Nanobody variants against Enhancer of rudimentary homolog

The target was Enhancer of rudimentary homolog from land plants (Embryophyta).

Target sequence: MANRHTIILMQTSQNRATRTFMDYESITQAMDGICALYERKLKELNPAIRNLSYDIADLYNFIDGLADMSALVYDSSIHAYLPHDRQWIKQKTFQHLKKLAH

Starting nanobody, numbered sequentially along the chain: EVQLVESGGGLVQPGRSLTLSCAASGFISDDDSMGWYRQAPGKQRELVAAIYELFTLYADSVKGRFTISRDNAKNSIYLQMNSLRPEDTALYYCAKDKYDDDDNDDDDDSYYWGQGTQVTVSS

Folding the sequences together gives this model.
């Protein structure tokens, strides 16, 4: 099993105390986790809406609204984590959602 | 085996609304990827709208006018079509993605398809 352990680093506001991380066994699981986090936030903010939904522009706005966000992806060939920026995360989450929606 | 049955098509004047329904033969859930496609005569089938969990995806030509929704209790998805235009005239198909998580097997079609419901927008 090729395990590309993935760490998502994020800071939700300008306050450094809002720094956190989440770790996942793969890139796919990390993208699922980011989408699930956003979906949970949507449900919490809109508890009365029966047919709550979002599109890719909504997810991008959420990601862009974070003070900081990046990913570290393990590469077994060099025994190190490679960094990826917010734009990479946006692209990967969209690719993931498009594949699942089709 | 999943069967999908579309309904709600018809002949309507431009600017009017229709609601399409698609009933599935089994239980559906938020992690089932489903959608609506359409095919006009002489054209290729194109995606209209898709839904997975809370995520929705729309063709640019229908964005703001059409809304996809899911009701898991009724094993159904819907397409609310507002402000219909003649160019929306097509046979509309419901589709459900086949679950193919770990096989990497491409022997089957990627989707289950319904037989379609005709929408005609004309004066």
């Amino acid at each position: 099993m090729a395990n590309r352990h993935t760490i998502i680093l994020m800071q939700t506001s300008q306050n450094r105390a809002t720094r956190t991380f989440m770790d996942y066994e793969s890139i796919t699981q990390a993208m699922d986790g980011i989408c699930a986090l956003y979906e949970r936030k949507l449900k919490e903010l809109n508890p009365a809406i029966r047919n709550l939904s979002y599109d890719i522009a909504d997810l991008y706005n959420f990601i862009d609204g974070l003070a900081d966000m990046s990913a570290l992806v393990y590469d077994s060939s060099i025994h190190a984590y490679l960094p990826h920026d917010r734009q990479w995360i946006k692209q990967k989450t969209f690719q993931h959602l498009k594949k699942l929606a089709h | 085996e999943v069967q999908l049955v579309e309904s709600g098509g018809g002949l309507v004047q431009p600017g009017r609304s229709l609601t399409l329904s698609c009933a599935a033969s089994g239980f559906i859930s938020d992690d089932d990827s489903m959608g609506w496609y359409r095919q006009a005569p002489g054209k290729q089938r194109e995606l209209v709208a898709a839904i997975y969990e809370l995520f929705t995806l729309y063709a640019d030509s229908v964005k703001g006018r059409f809304t996809i929704s899911r009701d898991n209790a009724k094993n159904s998805i819907y397409l609310q079509m507002n402000s219909l235009r003649p160019e929306d005239t097509a046979l509309y198909y419901c589709a459900k993605d086949k679950y193919d998580d770990d096989d990497n097997d491409d022997d089957d079609d990627s989707y289950y398809w319904g037989q379609g419901t005709q929408v005609t927008v004309s004066s």

All structures and judgments of binding here came from computation, not from experiment.

The first design made the edit T56Y in the binder's CDR2. Thr56 had been hydrogen-bonded to the backbone of target Tyr54 through both its main chain and its hydroxyl. The variant was a far poorer predicted binder than the start, which remained the working design. It could not be placed reliably on the target, possibly because a large ring did not fit where the backbones met.

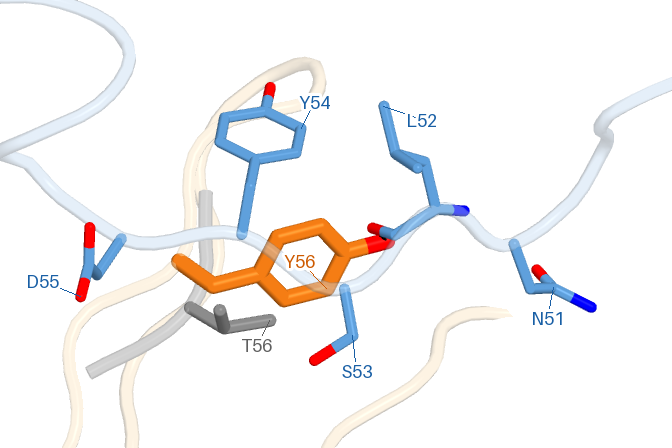
T56Y beside target Asn51 through Asp55, with the old side chain in gray, the new one in orange and target residues in blue. The close-ups each come from a single predicted structure, whose polar contacts are dashed; only those that persist from model to model count as bonds in the text.

T56F replaced the same threonine, the partner of target Tyr54, with phenylalanine. This too was a far poorer predicted binder and was dropped. Again no trustworthy model of the complex emerged. Since the ring failed with or without a hydroxyl, bulk was the likely problem.

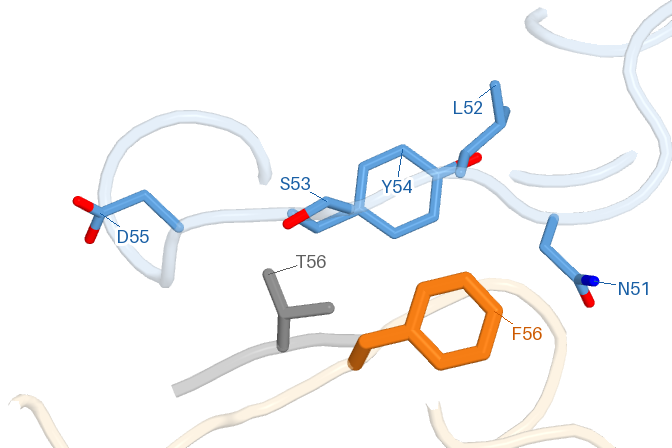
T56F shown with target Asn51 through Asp55.

In CDR3, Y111H changed a tyrosine that had rested against the target's terminal His102 and hydrogen-bonded to its backbone. The result was a better predicted binder and became the working design. The new histidine only grazed His102, and the hydrogen bond was gone, so the contacts did not explain the gain.

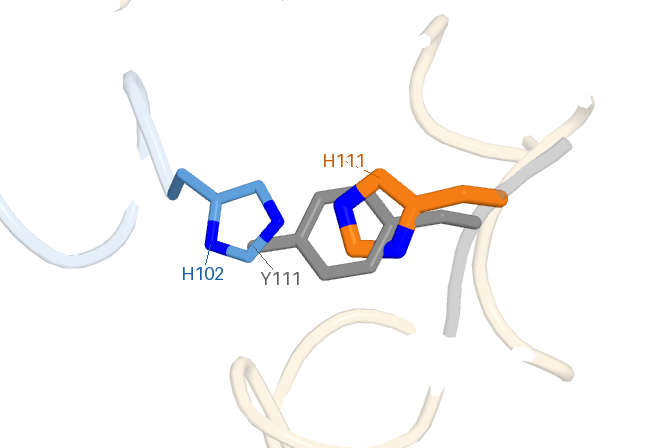
Y111H next to target His102.

E53R reversed a charge in CDR2, where binder Glu53 had sat close to the similarly negative target Glu39. This gave a better predicted binder, and the working design became Y111H+E53R. Arg53 lay against Glu39 and formed salt bridges with it and with target Asp32. The edit probably turned repulsion into attraction along this acidic stretch of helix.

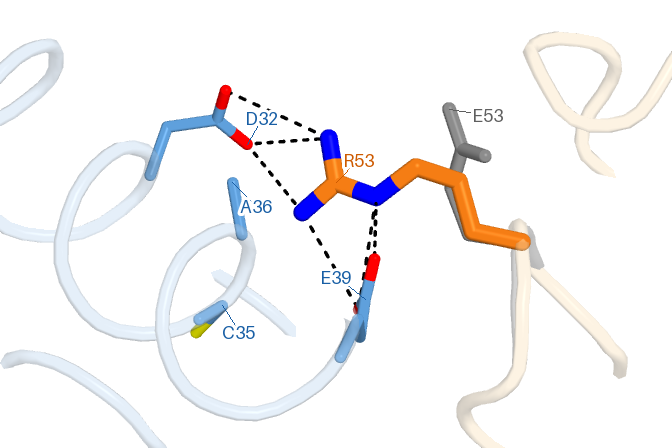
E53R with target Asp32, Cys35, Ala36 and Glu39.

F55V put a small, branched side chain in place of the CDR2 phenylalanine, which had touched target Tyr54, Asp55, Ile56, Leu97 and Ala101. The design was a far poorer predicted binder than the working design. Val55 reached only Tyr54 and Leu97, and the nanobody shifted. Binder Ala50 left target Ala101, binder Tyr52 left target Leu100, and binder Ser33 traded its hydrogen bond to Leu100 for simple contact. Binder Asp31 also came up against the like charge of target Asp32. Valine seemed too small to fill this largely hydrophobic site.

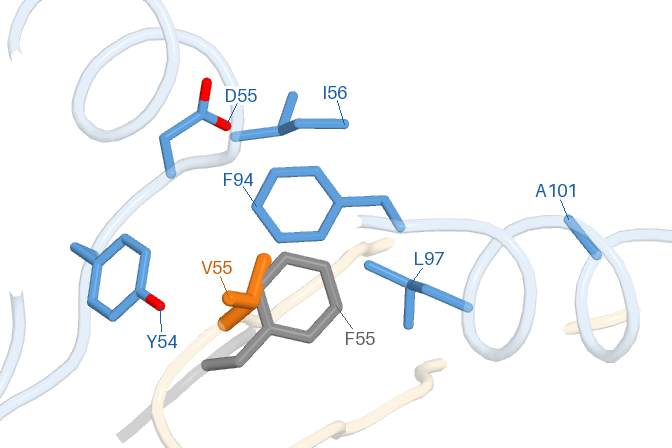
F55V among target Tyr54, Asp55, Ile56, Phe94, Leu97 and Ala101.

F55L tried leucine in place of the same ring, which spanned from target Tyr54 to Ala101. It made a poorer predicted binder, and Phe55 stayed. Leu55 kept contact with target Tyr54, Asp55, Ile56 and Leu97 but not Ala101, and the nanobody moved, with the same changes elsewhere as for valine. Leucine's extra length may have softened the loss without matching the reach of the ring.

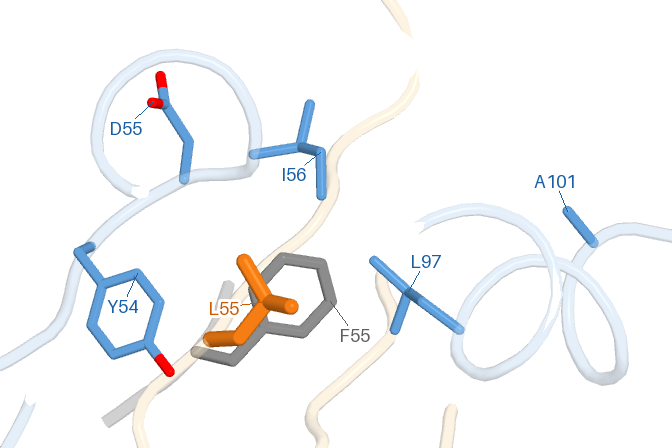
F55L among target Tyr54, Asp55, Ile56, Leu97 and Ala101.

L54V shortened the neighboring CDR2 residue. Leu54 had nestled against target Glu39, Lys43, Leu52 and Tyr54, with a main-chain hydrogen bond to Tyr54. A far poorer predicted binder resulted, and the edit was set aside. Val54 kept the hydrogen bond and the other neighbors but no longer reached Lys43, while binder Tyr99 picked up a contact with target Leu100. Looser packing was a plausible cause, although the visible change was modest for so large a drop.

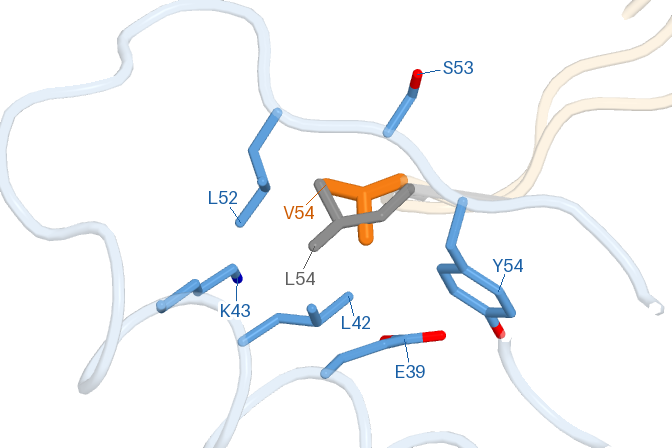
L54V with target Glu39, Leu42, Lys43, Leu52, Ser53 and Tyr54.

L54I exchanged that leucine, lodged among target Glu39, Lys43, Leu52 and Tyr54, for its isomer. Predicted binding was about the same, and the working design kept leucine. Ile54 reproduced the contacts, including Lys43 and the main-chain hydrogen bond. Isoleucine branches near the backbone just as valine does, so size appeared to matter more here than branching.

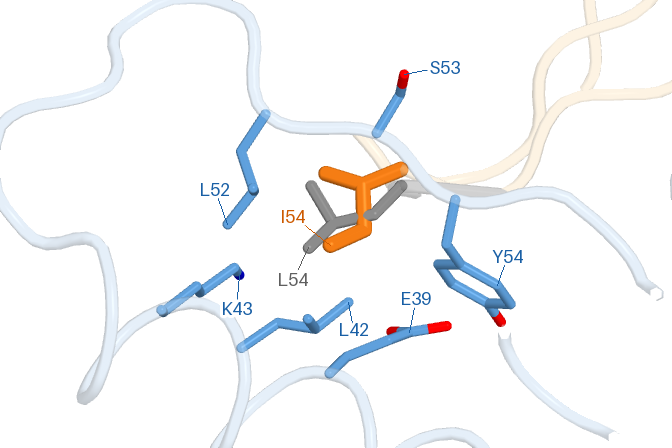
L54I with target Glu39, Leu42, Lys43, Leu52, Ser53 and Tyr54.

H111L returned to CDR3, where binder His111 had only brushed target His102. The design was neither a better nor a poorer predicted binder, so histidine remained. Leucine made equally slight contact, which suggested that neither side chain contributed much directly to the interface.

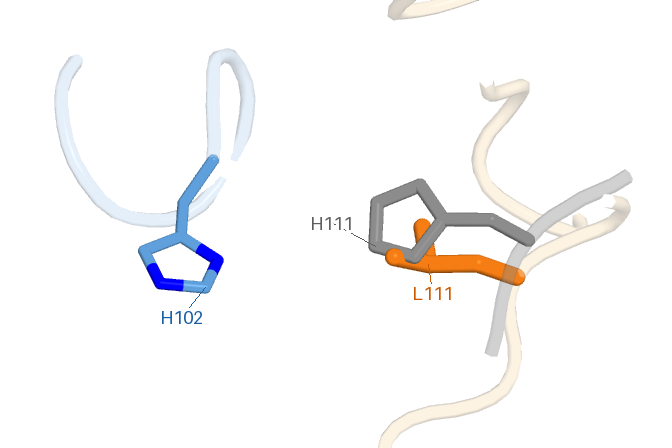
H111L next to target His102.

T56G removed the side chain of binder Thr56, whose hydroxyl and main chain had both bonded to the backbone of target Tyr54. It produced a better predicted binder, making Y111H+E53R+T56G the working design. Gly56 retained the main-chain bond. On either side of it, binder Phe55 gained contact with target Phe94, and binder Leu57 with target Phe94 and Lys98, although binder Ser33 lost its hydrogen bond to target Leu100. Glycine's small size and flexibility probably let CDR2 settle closer to the helix, a reading that also fit the failure of both aromatic rings here.

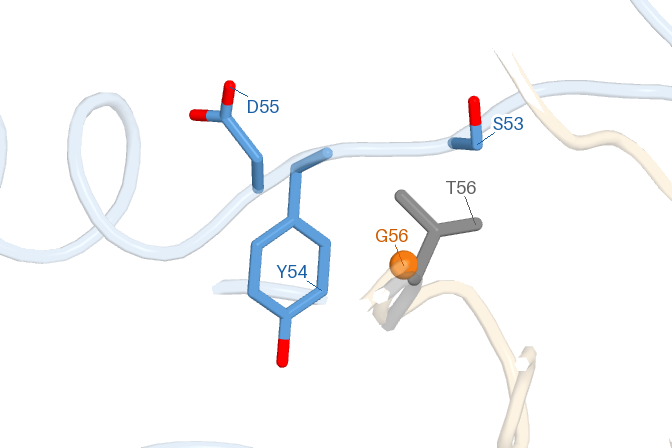
T56G beside target Ser53, Tyr54 and Asp55.

L54P placed proline where binder Leu54 had contacted target Glu39, Lys43, Leu52 and Tyr54 and paired with the Tyr54 backbone. This was a far poorer predicted binder and was not kept. Pro54 found no consistent partner, the nanobody changed position, and binder Ser33 no longer rested on target Ala101. Proline lacks an amide hydrogen and restricts the main chain, so it likely disrupted the backbone pairing as well as removing leucine's packing.

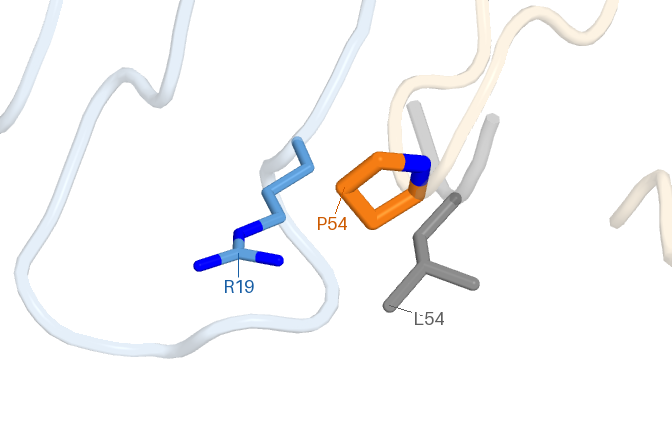
L54P, with the old binder laid onto the new pose and target Arg19 drawn.

Y52I swapped an aromatic CDR2 side chain for an aliphatic one where Tyr52 had leaned on target Leu100 and Ala101. The variant was a comparable predicted binder, and the working design was unchanged. Ile52 touched the same residues, though binder Phe55 lost contact with Ala101. This nonpolar patch apparently did not require a ring.

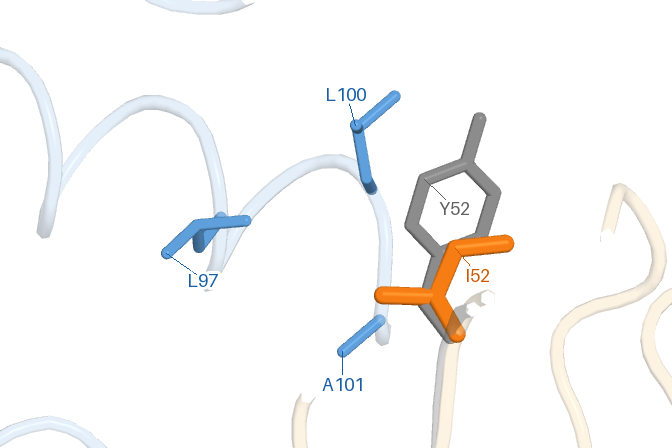
Y52I with target Leu97, Leu100 and Ala101.

Y52F took just the hydroxyl off the tyrosine lying against target Leu100 and Ala101. Predicted binding again held level, and tyrosine was retained. Phe52 preserved those contacts, implying that the hydroxyl added little.

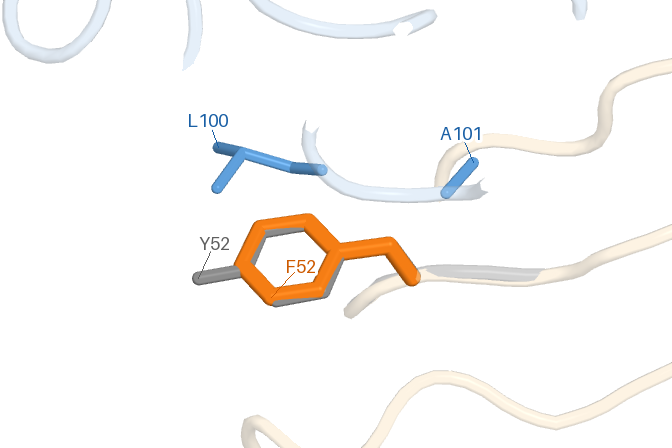
Y52F with target Leu100 and Ala101.

F55L was then made in the working design containing Gly56, where binder Phe55 touched target Phe94 as well as Tyr54, Asp55, Ile56, Leu97 and Ala101. Here it yielded a far poorer predicted binder and was discarded. Leu55 missed Phe94 and Ala101, and the nanobody was displaced. Binder Ser33 moved its hydrogen bond and packing from target Ala101 to Leu100, binder Tyr52 lost Ala101, and binder Tyr37 bonded to the Ala101 backbone. With the ring more extensively engaged in this background, there may have been more to lose by replacing it.

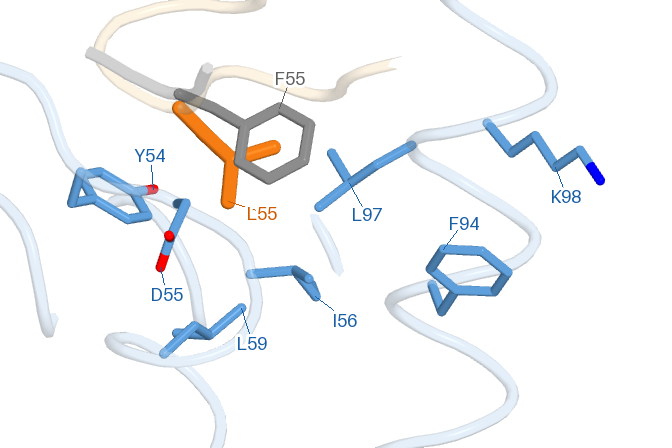
F55L among target Tyr54, Asp55, Ile56, Leu59, Phe94, Leu97 and Lys98.

Y58L altered a CDR2 tyrosine that had lain against target Asp55. The design was a far poorer predicted binder, so Tyr58 stayed. Leu58 made no lasting contact with the target, and binder Leu57 lost touch with target Ala101. A long ring with a polar tip probably suited the aspartate's surroundings better than leucine did, and it may also have helped hold Leu57 in place.

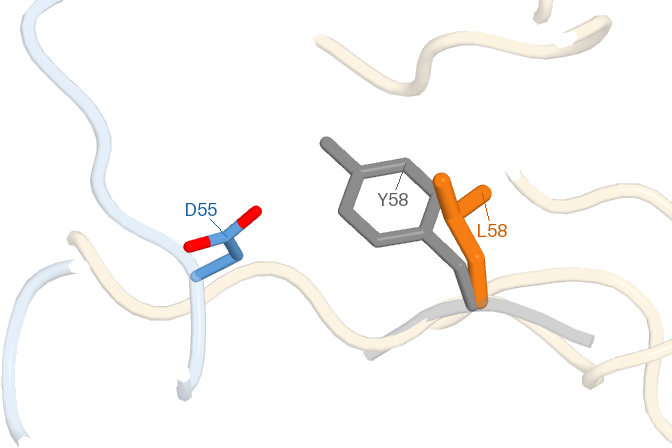
Y58L next to target Asp55.

Y52V put a much smaller side chain where binder Tyr52 met target Leu100 and Ala101. It was about as good a predicted binder as the working design and was not carried forward. Val52 still reached both residues, while binder Phe55 lost contact with target Phe94. Even a short nonpolar side chain seemed sufficient at this position.

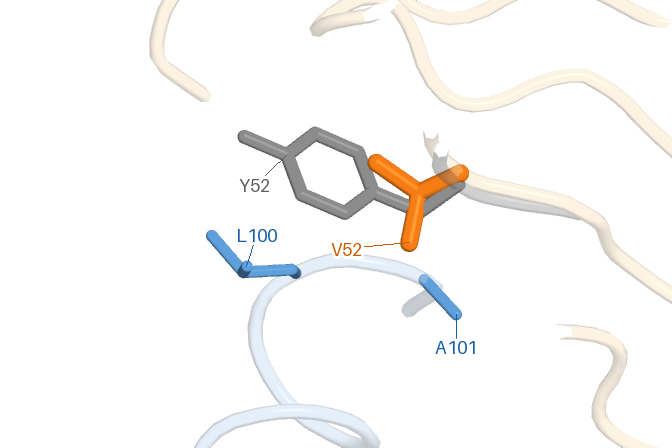
Y52V with target Leu100 and Ala101.

The best design overall was Y111H+E53R+T56G, a far better predicted binder than the start, with a confidently modelled interface.

Final sequence: EVQLVESGGGLVQPGRSLTLSCAASGFISDDDSMGWYRQAPGKQRELVAAIYRLFGLYADSVKGRFTISRDNAKNSIYLQMNSLRPEDTALYYCAKDKYDDDDNDDDDDSHYWGQGTQVTVSS

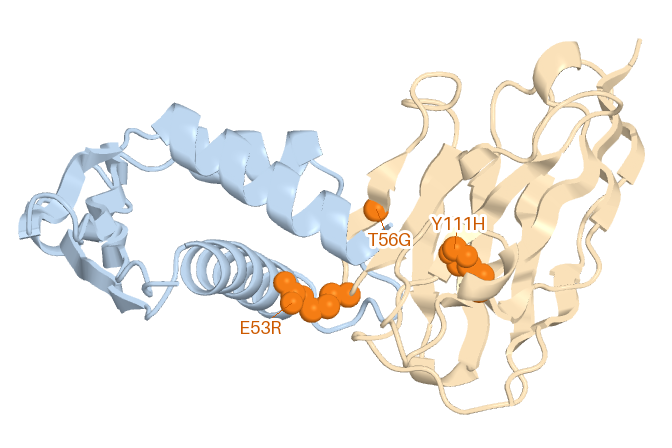
The whole final complex, with the target in pale blue, the binder in pale orange and the side chains changed by Y111H+E53R+T56G as orange spheres.

The predictions favored a binder whose CDR2 paired its backbone with target Tyr54 and filled the space between that loop and the nearby helices. At binder position 53 they preferred arginine to glutamate, facing target Asp32 and Glu39. Position 54 needed a hydrophobic side chain the size of leucine or isoleucine, able to reach target Lys43. Position 55 did best with phenylalanine, bridging target Tyr54 and Ile56 to Phe94, Leu97 and Ala101. Glycine was favored at position 56, with binder Leu57 against the helix beside it, and tyrosine at position 58, against target Asp55.

Binder position 52 was permissive, accepting tyrosine, phenylalanine, isoleucine or valine. At position 111, histidine was preferred to tyrosine, and leucine did about as well as histidine. In the final model, binder Ser33 and Ala50 met target Ala101, and framework Leu47, Ile68, Ser69 and Asp71 met target His102, Ser53, Asn51 and Arg50, respectively. Binder Lys74 sat near the like charge of Arg50. None of these supporting positions was edited, so their importance remained untested. The binder choices that the predictions most strongly disfavored were valine or proline at 54, a smaller aliphatic side chain at 55, an aromatic ring at 56 and leucine at 58.